The target was pyridoxamine 5'-phosphate oxidase from Streptomyces.

Target sequence: MTETEADPHTEPAPPRGGPERKRHVLDRLAKEHDAWVATASSDGEPCLVPLSFVWDRGTLLMCTRRTNPTALNLTPGGPAVVTLDATRDVVHIEGTAVLEEGSGLDPASADAFAAALGWDPRDRKSWVYLRVTPHTVKSWREVNELAGRELMREGNWLV

Starting nanobody, numbered sequentially rather than by an antibody scheme: QVQLVESGGGMVQPGGSLRLSCAASGFTISNYMMSWVRRAPGKGPEWVSDILPDGGLTYYADSVKGRFTISRDNAKNTLYLQMNSLKPEDTALYYCVKEDEAGERIFQSWGQGTQVTVSS

Nothing was measured: all structures and effects on binding described here were computed predictions.

## Variant 1: A102K

The A102K variant showed essentially unchanged predicted binding. Alanine at this CDR3 position only grazed target P50, and the longer, charged lysine found no further partner. Elsewhere, binder S35 lost its hydrogen bond to target R124 at no evident cost. The starting nanobody remained the best design so far.

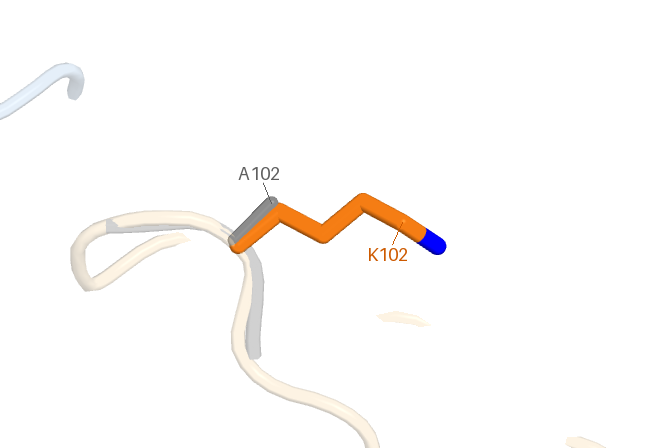
A102K, with the old side chain in gray and the new one in orange; target residues, blue in close-ups, were too distant to draw here. Here and below, any dashes link polar atoms that lie close in one sampled model; the discussion ignores those that don't recur across predictions.

## Variant 2: M33Y+E101Y

Under M33Y+E101Y, modelled binding was impaired. In CDR1, tyrosine lay against target R65 as methionine had. In CDR3, Y101 also touched R65, but without the glutamate's salt bridge to it or its hydrogen bond to target N68. Binder E104 lost contacts with target V49 and T64 as well. The missing polar interactions were a plausible cause, though the two mutations could not be judged separately. Neither was kept.

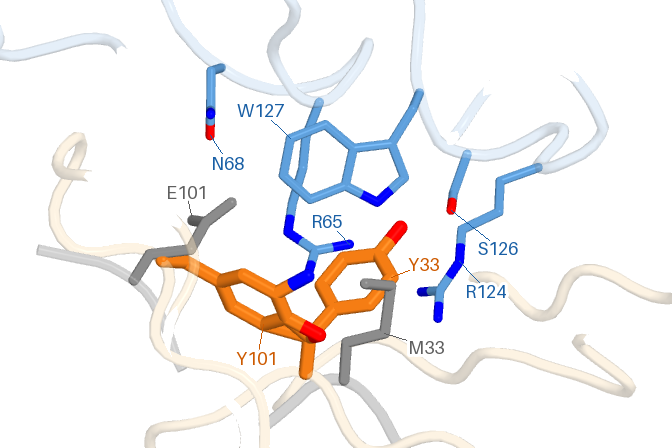
M33Y+E101Y beside target R65, N68, R124, S126 and W127.

## Variant 3: D54S

Compared with the best design so far, D54S came out about equivalent in the prediction. Neither aspartate nor serine at this CDR2 position held a steady contact with the target. Binder E104 and R105 gained backbone hydrogen bonds to target P50, but these brought no clear benefit and the mutation was dropped.

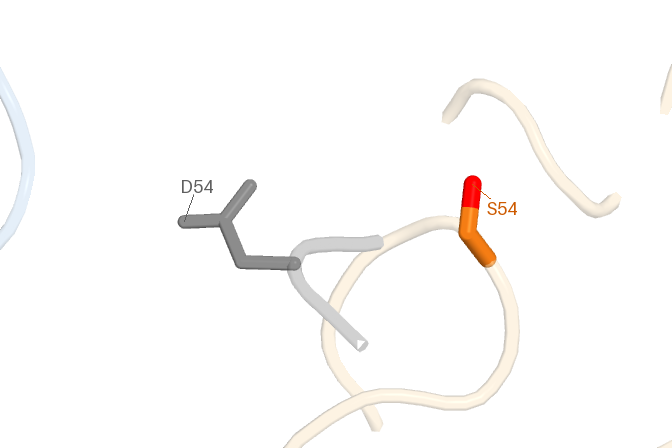
D54S, with the old binder laid onto the new pose and no target residue near enough to draw.

## Variant 4: M33W

M33W made for a better predicted binder. Methionine had rested on target R65, while tryptophan covered both R65 and S126. Binder D50 and E99 each gained a salt bridge to R65, although binder S35 lost its hydrogen bond to target R124. A broad indole ring is a good partner for arginine, and it may have held R65 within reach of the two acids. This became the best design so far.

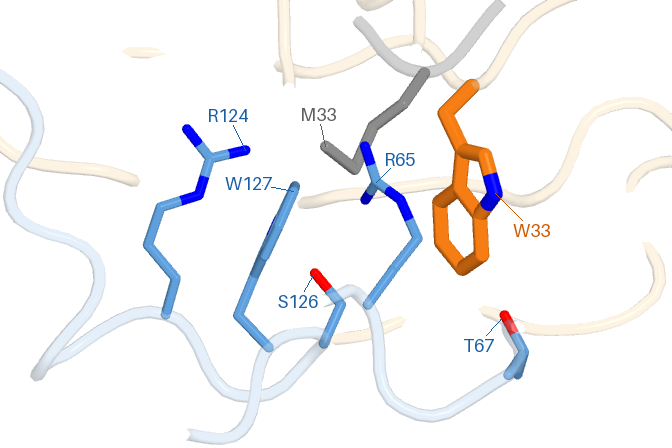
M33W among target R65, T67, R124, S126 and W127.

## Variant 5: S35Y+G103L+R105K

The computed effect of S35Y+G103L+R105K on binding was unfavorable. In CDR1, Y35 pressed against target R124, which serine had only brushed. In CDR3, L103 stayed as marginal to target V49 and P50 as glycine had been. K105 kept the salt bridge to target D34 but lost arginine's contacts with L51 and S52. Binder D50 also lost its salt bridge to target R65. These losses may have outweighed the new tyrosine contact, and the set was discarded.

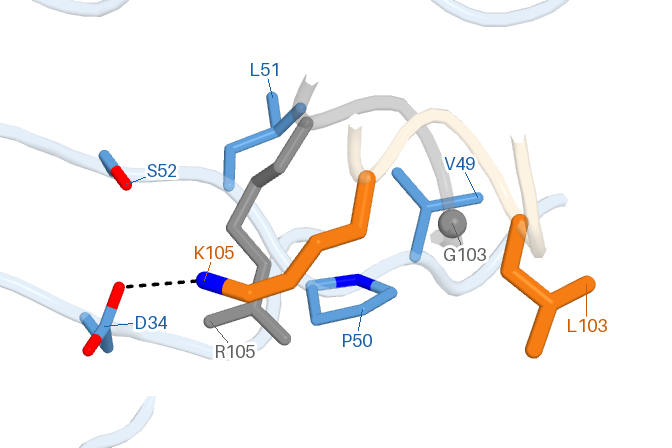
G103L and R105K near target D34, V49, P50, L51 and S52.

## Variant 6: R105I+I106L

When modelled, R105I+I106L appeared to enhance binding. In CDR3, I105 gave up the salt bridge to target D34 and the contact with S52, but stayed against P50 and L51. L106 sat against target W119 and W127, as isoleucine had. Binder E104 gained a backbone hydrogen bond to target P50 and a contact with L51. The new aliphatic pair may have seated the loop better on these nonpolar residues, though neither mutation was tested alone. Both were carried forward with M33W.

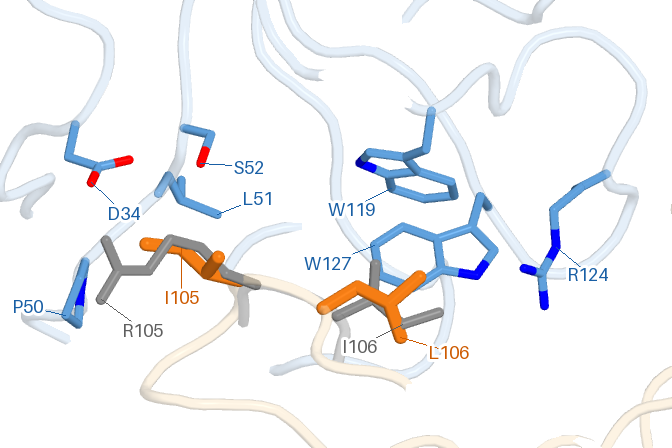
R105I+I106L with target D34, P50, L51, S52, W119 and W127.

## Variant 7: Y59F+I105F

The Y59F+I105F variant showed poorer predicted binding. In CDR2, F59 kept the tyrosine's contacts with target R66, K125 and S126 despite lacking the hydroxyl. F105, however, came away from target P50 and L51, and binder E104 lost its hold on target V49 and T64. The contacts suggested a disturbed CDR3, without excluding a cost from Y59F. The pair was not kept.

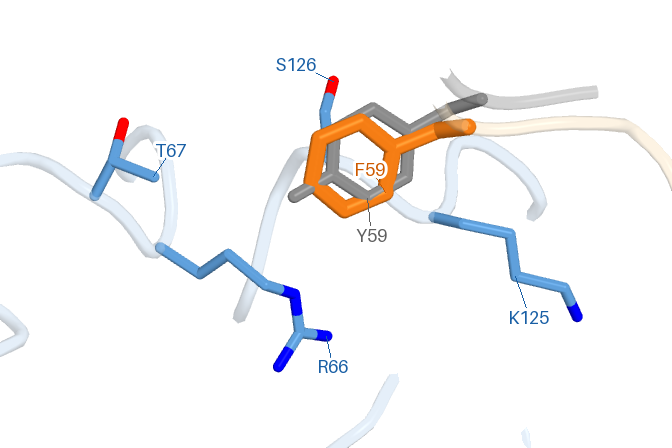
Y59F beside target R66, T67, K125 and S126.

## Variant 8: E101D+G103R+F107I

Modelled binding was weakened under E101D+G103R+F107I, all in CDR3. The shorter D101 still touched target R65 but lost the salt bridge to it and the hydrogen bond to target N68. R103 found no steady partner, and position 107 had none before or after. Binder E104 also lost contacts with target V49, P50 and N68. The loop seemed to have shed interactions without replacing them, and the best design so far stood.

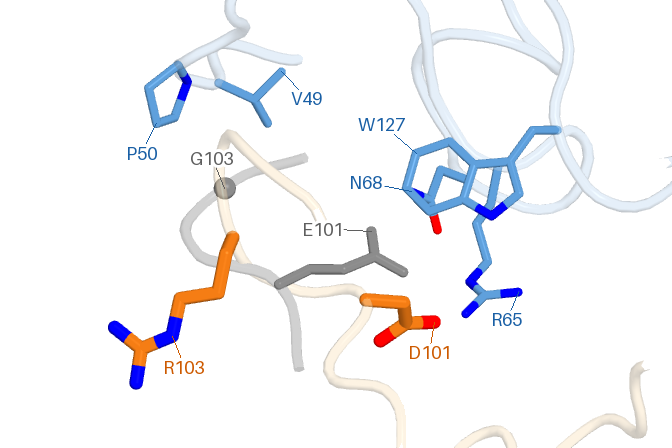
E101D and G103R with target V49, P50, R65, N68 and W127.

## Variant 9: E99D+L106M

Set against the best design so far, E99D+L106M was predicted to be worse. In CDR3, D99 retained the salt bridges to target R65 and R124, and M106 still lay against target W119 and W127. The contacts did not explain the decline. Neither mutation was retained.

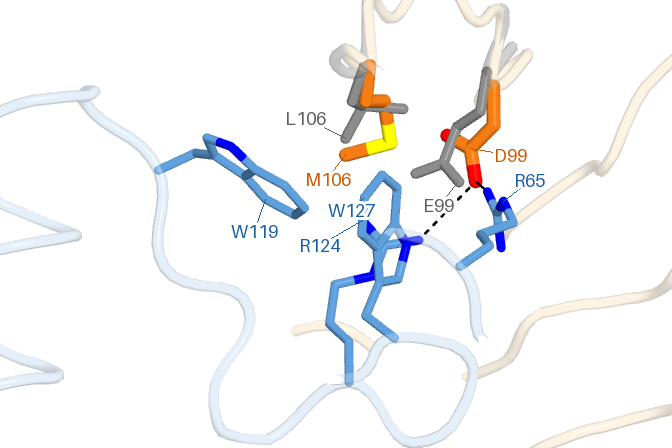
E99D+L106M beside target R65, W119, R124 and W127.

## Variant 10: D50S+E104I

D50S+E104I made for a far worse predicted binder, which could not be placed reliably on the target. In CDR2, D50 had formed salt bridges with target R65 and R124 and a hydrogen bond with S126. In CDR3, E104 had hydrogen-bonded to target T64 and T70 and lain against V49, L51 and N68. Removing both acids probably stripped away too much polar anchoring at once, though the share of each was unknown. The variant was dropped.

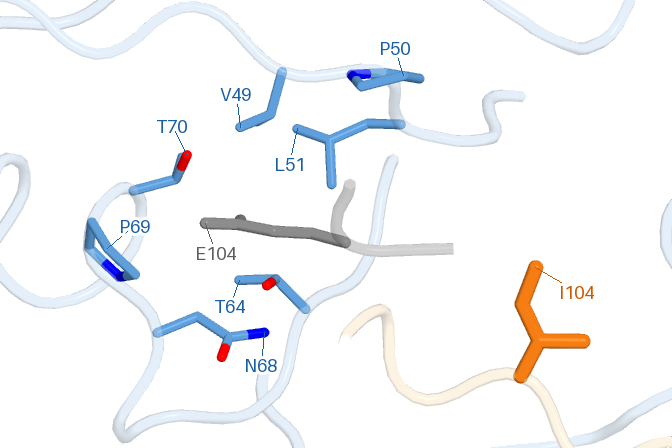
E104I, with the variant laid onto the earlier design's pose, near target V49, P50, L51, T64, N68 and T70.

## Variant 11: I105F+L106N

For I105F+L106N, the predicted effect on binding was unfavorable. This time F105 reached the target, adding D34 and S52 to the isoleucine's contacts with P50 and L51. N106 remained against target W119 and W127, while binder E104 lost its backbone hydrogen bond to target P50. A polar amide probably suited the tryptophans less well than leucine, although phenylalanine may also have contributed. Both were left behind.

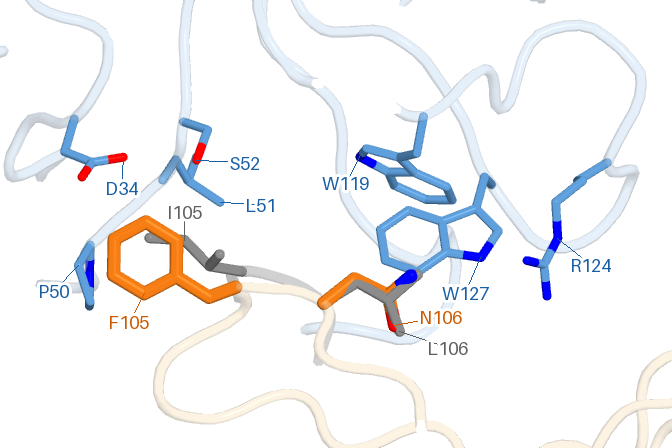
I105F+L106N with target D34, P50, L51, S52, W119 and W127.

## Variant 12: E101T

In the model, E101T appeared to impair binding. Glutamate had made a salt bridge to target R65 and a hydrogen bond to N68, whereas the short, neutral threonine made no lasting contact. Binder E104 also lost its packing against target T70. This single mutation suggested that glutamate's reach and charge mattered in this arrangement of CDR3. It was not kept.

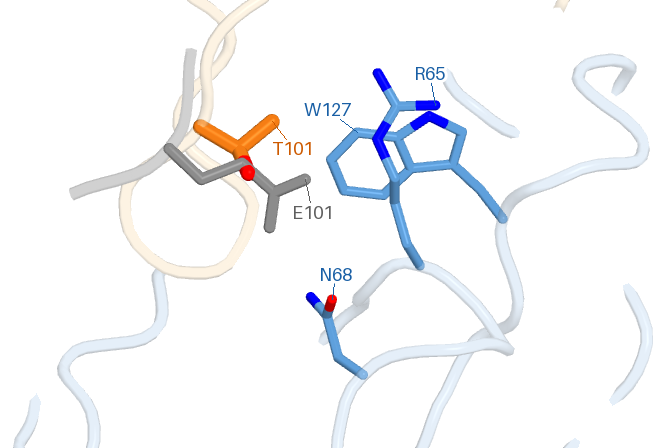
E101T near target R65, N68 and W127.

## Variant 13: Q108E

The Q108E variant showed about the same predicted binding. Glutamine at this CDR3 position had hardly reached target R124, and glutamate formed a salt bridge with it. However, binder D50 lost its own bridge to that arginine, so one acid seemed simply to have replaced another. The best design so far was unchanged.

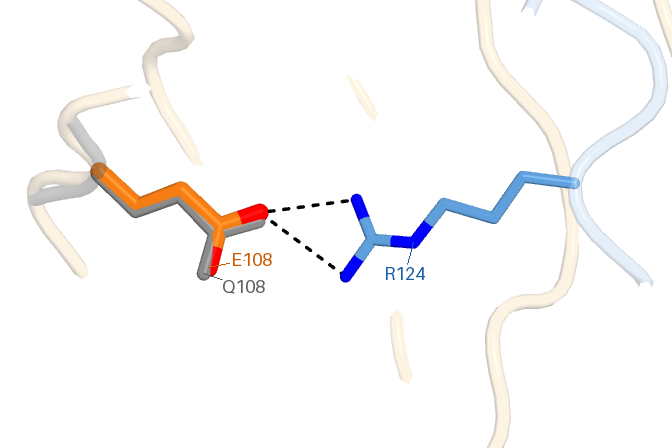
Q108E beside target R124.

## Variant 14: W33Q

Under W33Q, computed binding was severely impaired. Glutamine hydrogen-bonded to target R65 and S126 and still leaned on R65, but lost the tryptophan's packing against S126. Binder Y59 also lost contact with target R66. The new hydrogen bonds apparently could not substitute for a large aromatic surface, and W33 stayed.

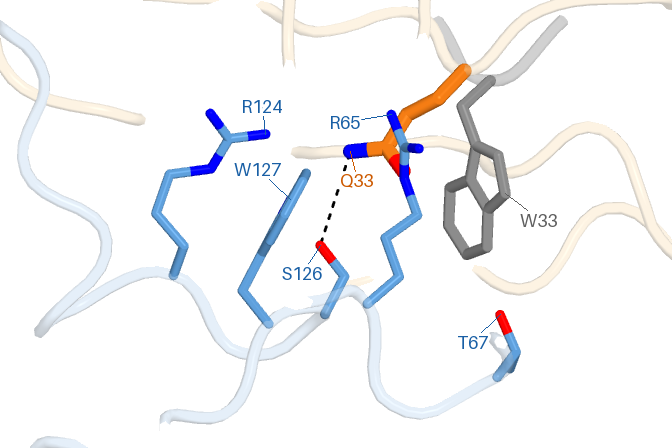
W33Q among target R65, T67, R124, S126 and W127.

## Variant 15: L106W

Relative to the best design so far, L106W was predicted to be far worse. Tryptophan still touched target W119 and W127, but binder E99 lost its salt bridge to target R65, and binder E104 lost packing against target T64 and T70. The ring was probably too bulky for the space leucine had filled and displaced neighboring parts of CDR3. Leucine was retained.

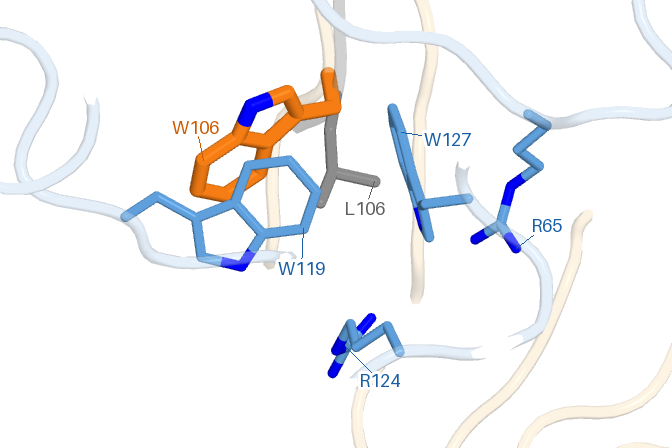
L106W with target R65, W119, R124 and W127.

## Variant 16: W33N+Y59M

W33N+Y59M made for a poorer binder in the model. The small N33 only skimmed target R65 and R124, where tryptophan had covered R65 and S126. M59 kept the tyrosine's contact with target S126 but lost R66 and K125. Both mutations removed a ring that had lain against long basic side chains, which plausibly explained the decline. Neither was carried forward.

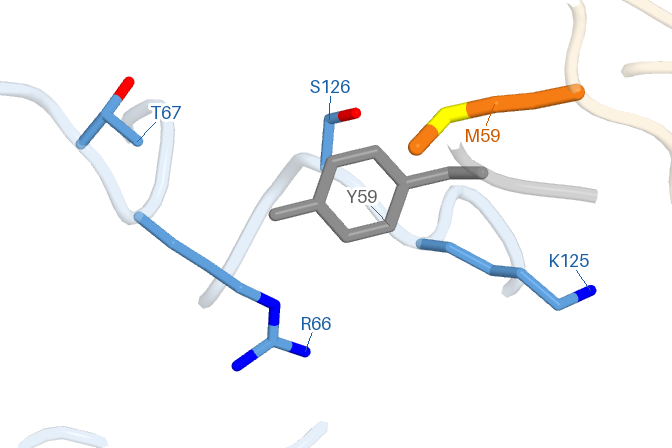
Y59M beside target R66, T67, K125 and S126.

## Variant 17: E101D+G103R+E104G

The predicted effect of E101D+G103R+E104G on binding was favorable, and the CDR3 contacts were extensively rearranged. Where glycine had scarcely met the target, R103 formed a salt bridge with target D34, lay along P50 and L51, and hydrogen-bonded through its backbone to S52. G104 gave up the glutamate's network around target T64 and T70 for a backbone hydrogen bond to W119. D101 left target R65 and N68 for W127, and binder I105 moved from target P50 and L51 to L117 and W119.

E101D and G103R had also appeared in variant 8, with F107I and with E104 still present, and there the arginine found no partner. Glycine at 104 may have given the loop the flexibility to seat it, although E104G was never tested alone. All three mutations were kept.

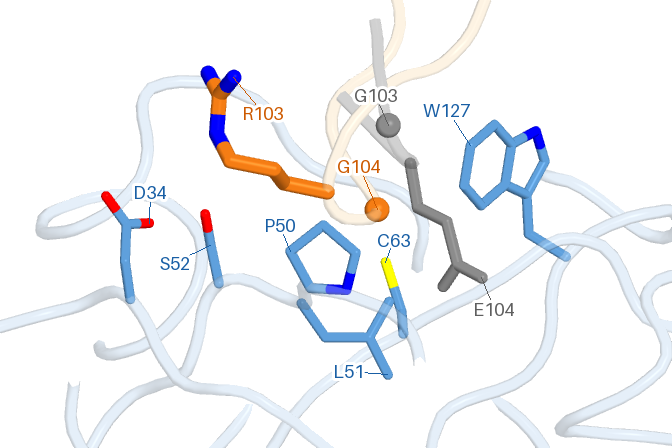
G103R and E104G, with the old binder laid onto the new pose, near target D34, P50, L51, S52, C63 and W127.

## The resulting design

Variant 17 was the best design overall, carrying M33W+E101D+G103R+E104G+R105I+I106L. It was predicted to bind far better than the starting nanobody, and its interface was modelled with confidence.

Final sequence: QVQLVESGGGMVQPGGSLRLSCAASGFTISNYWMSWVRRAPGKGPEWVSDILPDGGLTYYADSVKGRFTISRDNAKNTLYLQMNSLKPEDTALYYCVKEDDARGILFQSWGQGTQVTVSS

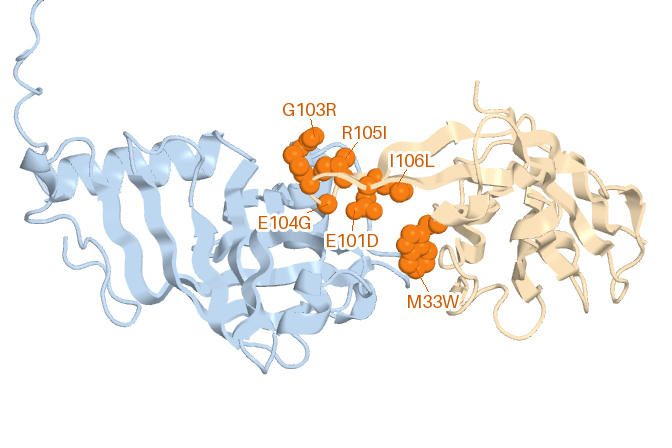
The whole final complex, with the target in pale blue, the binder in pale orange and side chains that differ from the start as orange spheres.

## What the predictions favored

Against the target's basic patch of R65, R66, R124 and K125, the predictions favored aromatic rings supported by acids. Tryptophan at binder position 33 had the clearest evidence, since it helped on its own and replacing it with glutamine was very costly. Binder Y59 and framework W47 supplied further rings. Binder D50 and E99 paired with target R65 and R124, and framework D62 with target K125, though none of these supporting positions was mutated alone. An extra acid at binder position 108 added nothing evident.

Against target L117, W119 and W127, the predictions favored medium-sized aliphatic side chains, supplied by binder I105 and L106. The neighboring target surface of D34, P50, L51 and S52 was best served by binder R103, in combination with D101 and G104. These CDR3 preferences depended on each other: glutamate at 101 was useful in the earlier arrangement, yet dispensable once the loop had other anchors.

The clearest things to avoid were a smaller polar residue at binder position 33 and a bulky ring at 106. Phenylalanine at 105 and asparagine or methionine at 106 appeared only in poorer variants, though always alongside another mutation. More broadly, the predictions disfavored removing the binder's acidic anchors unless new contacts took their place.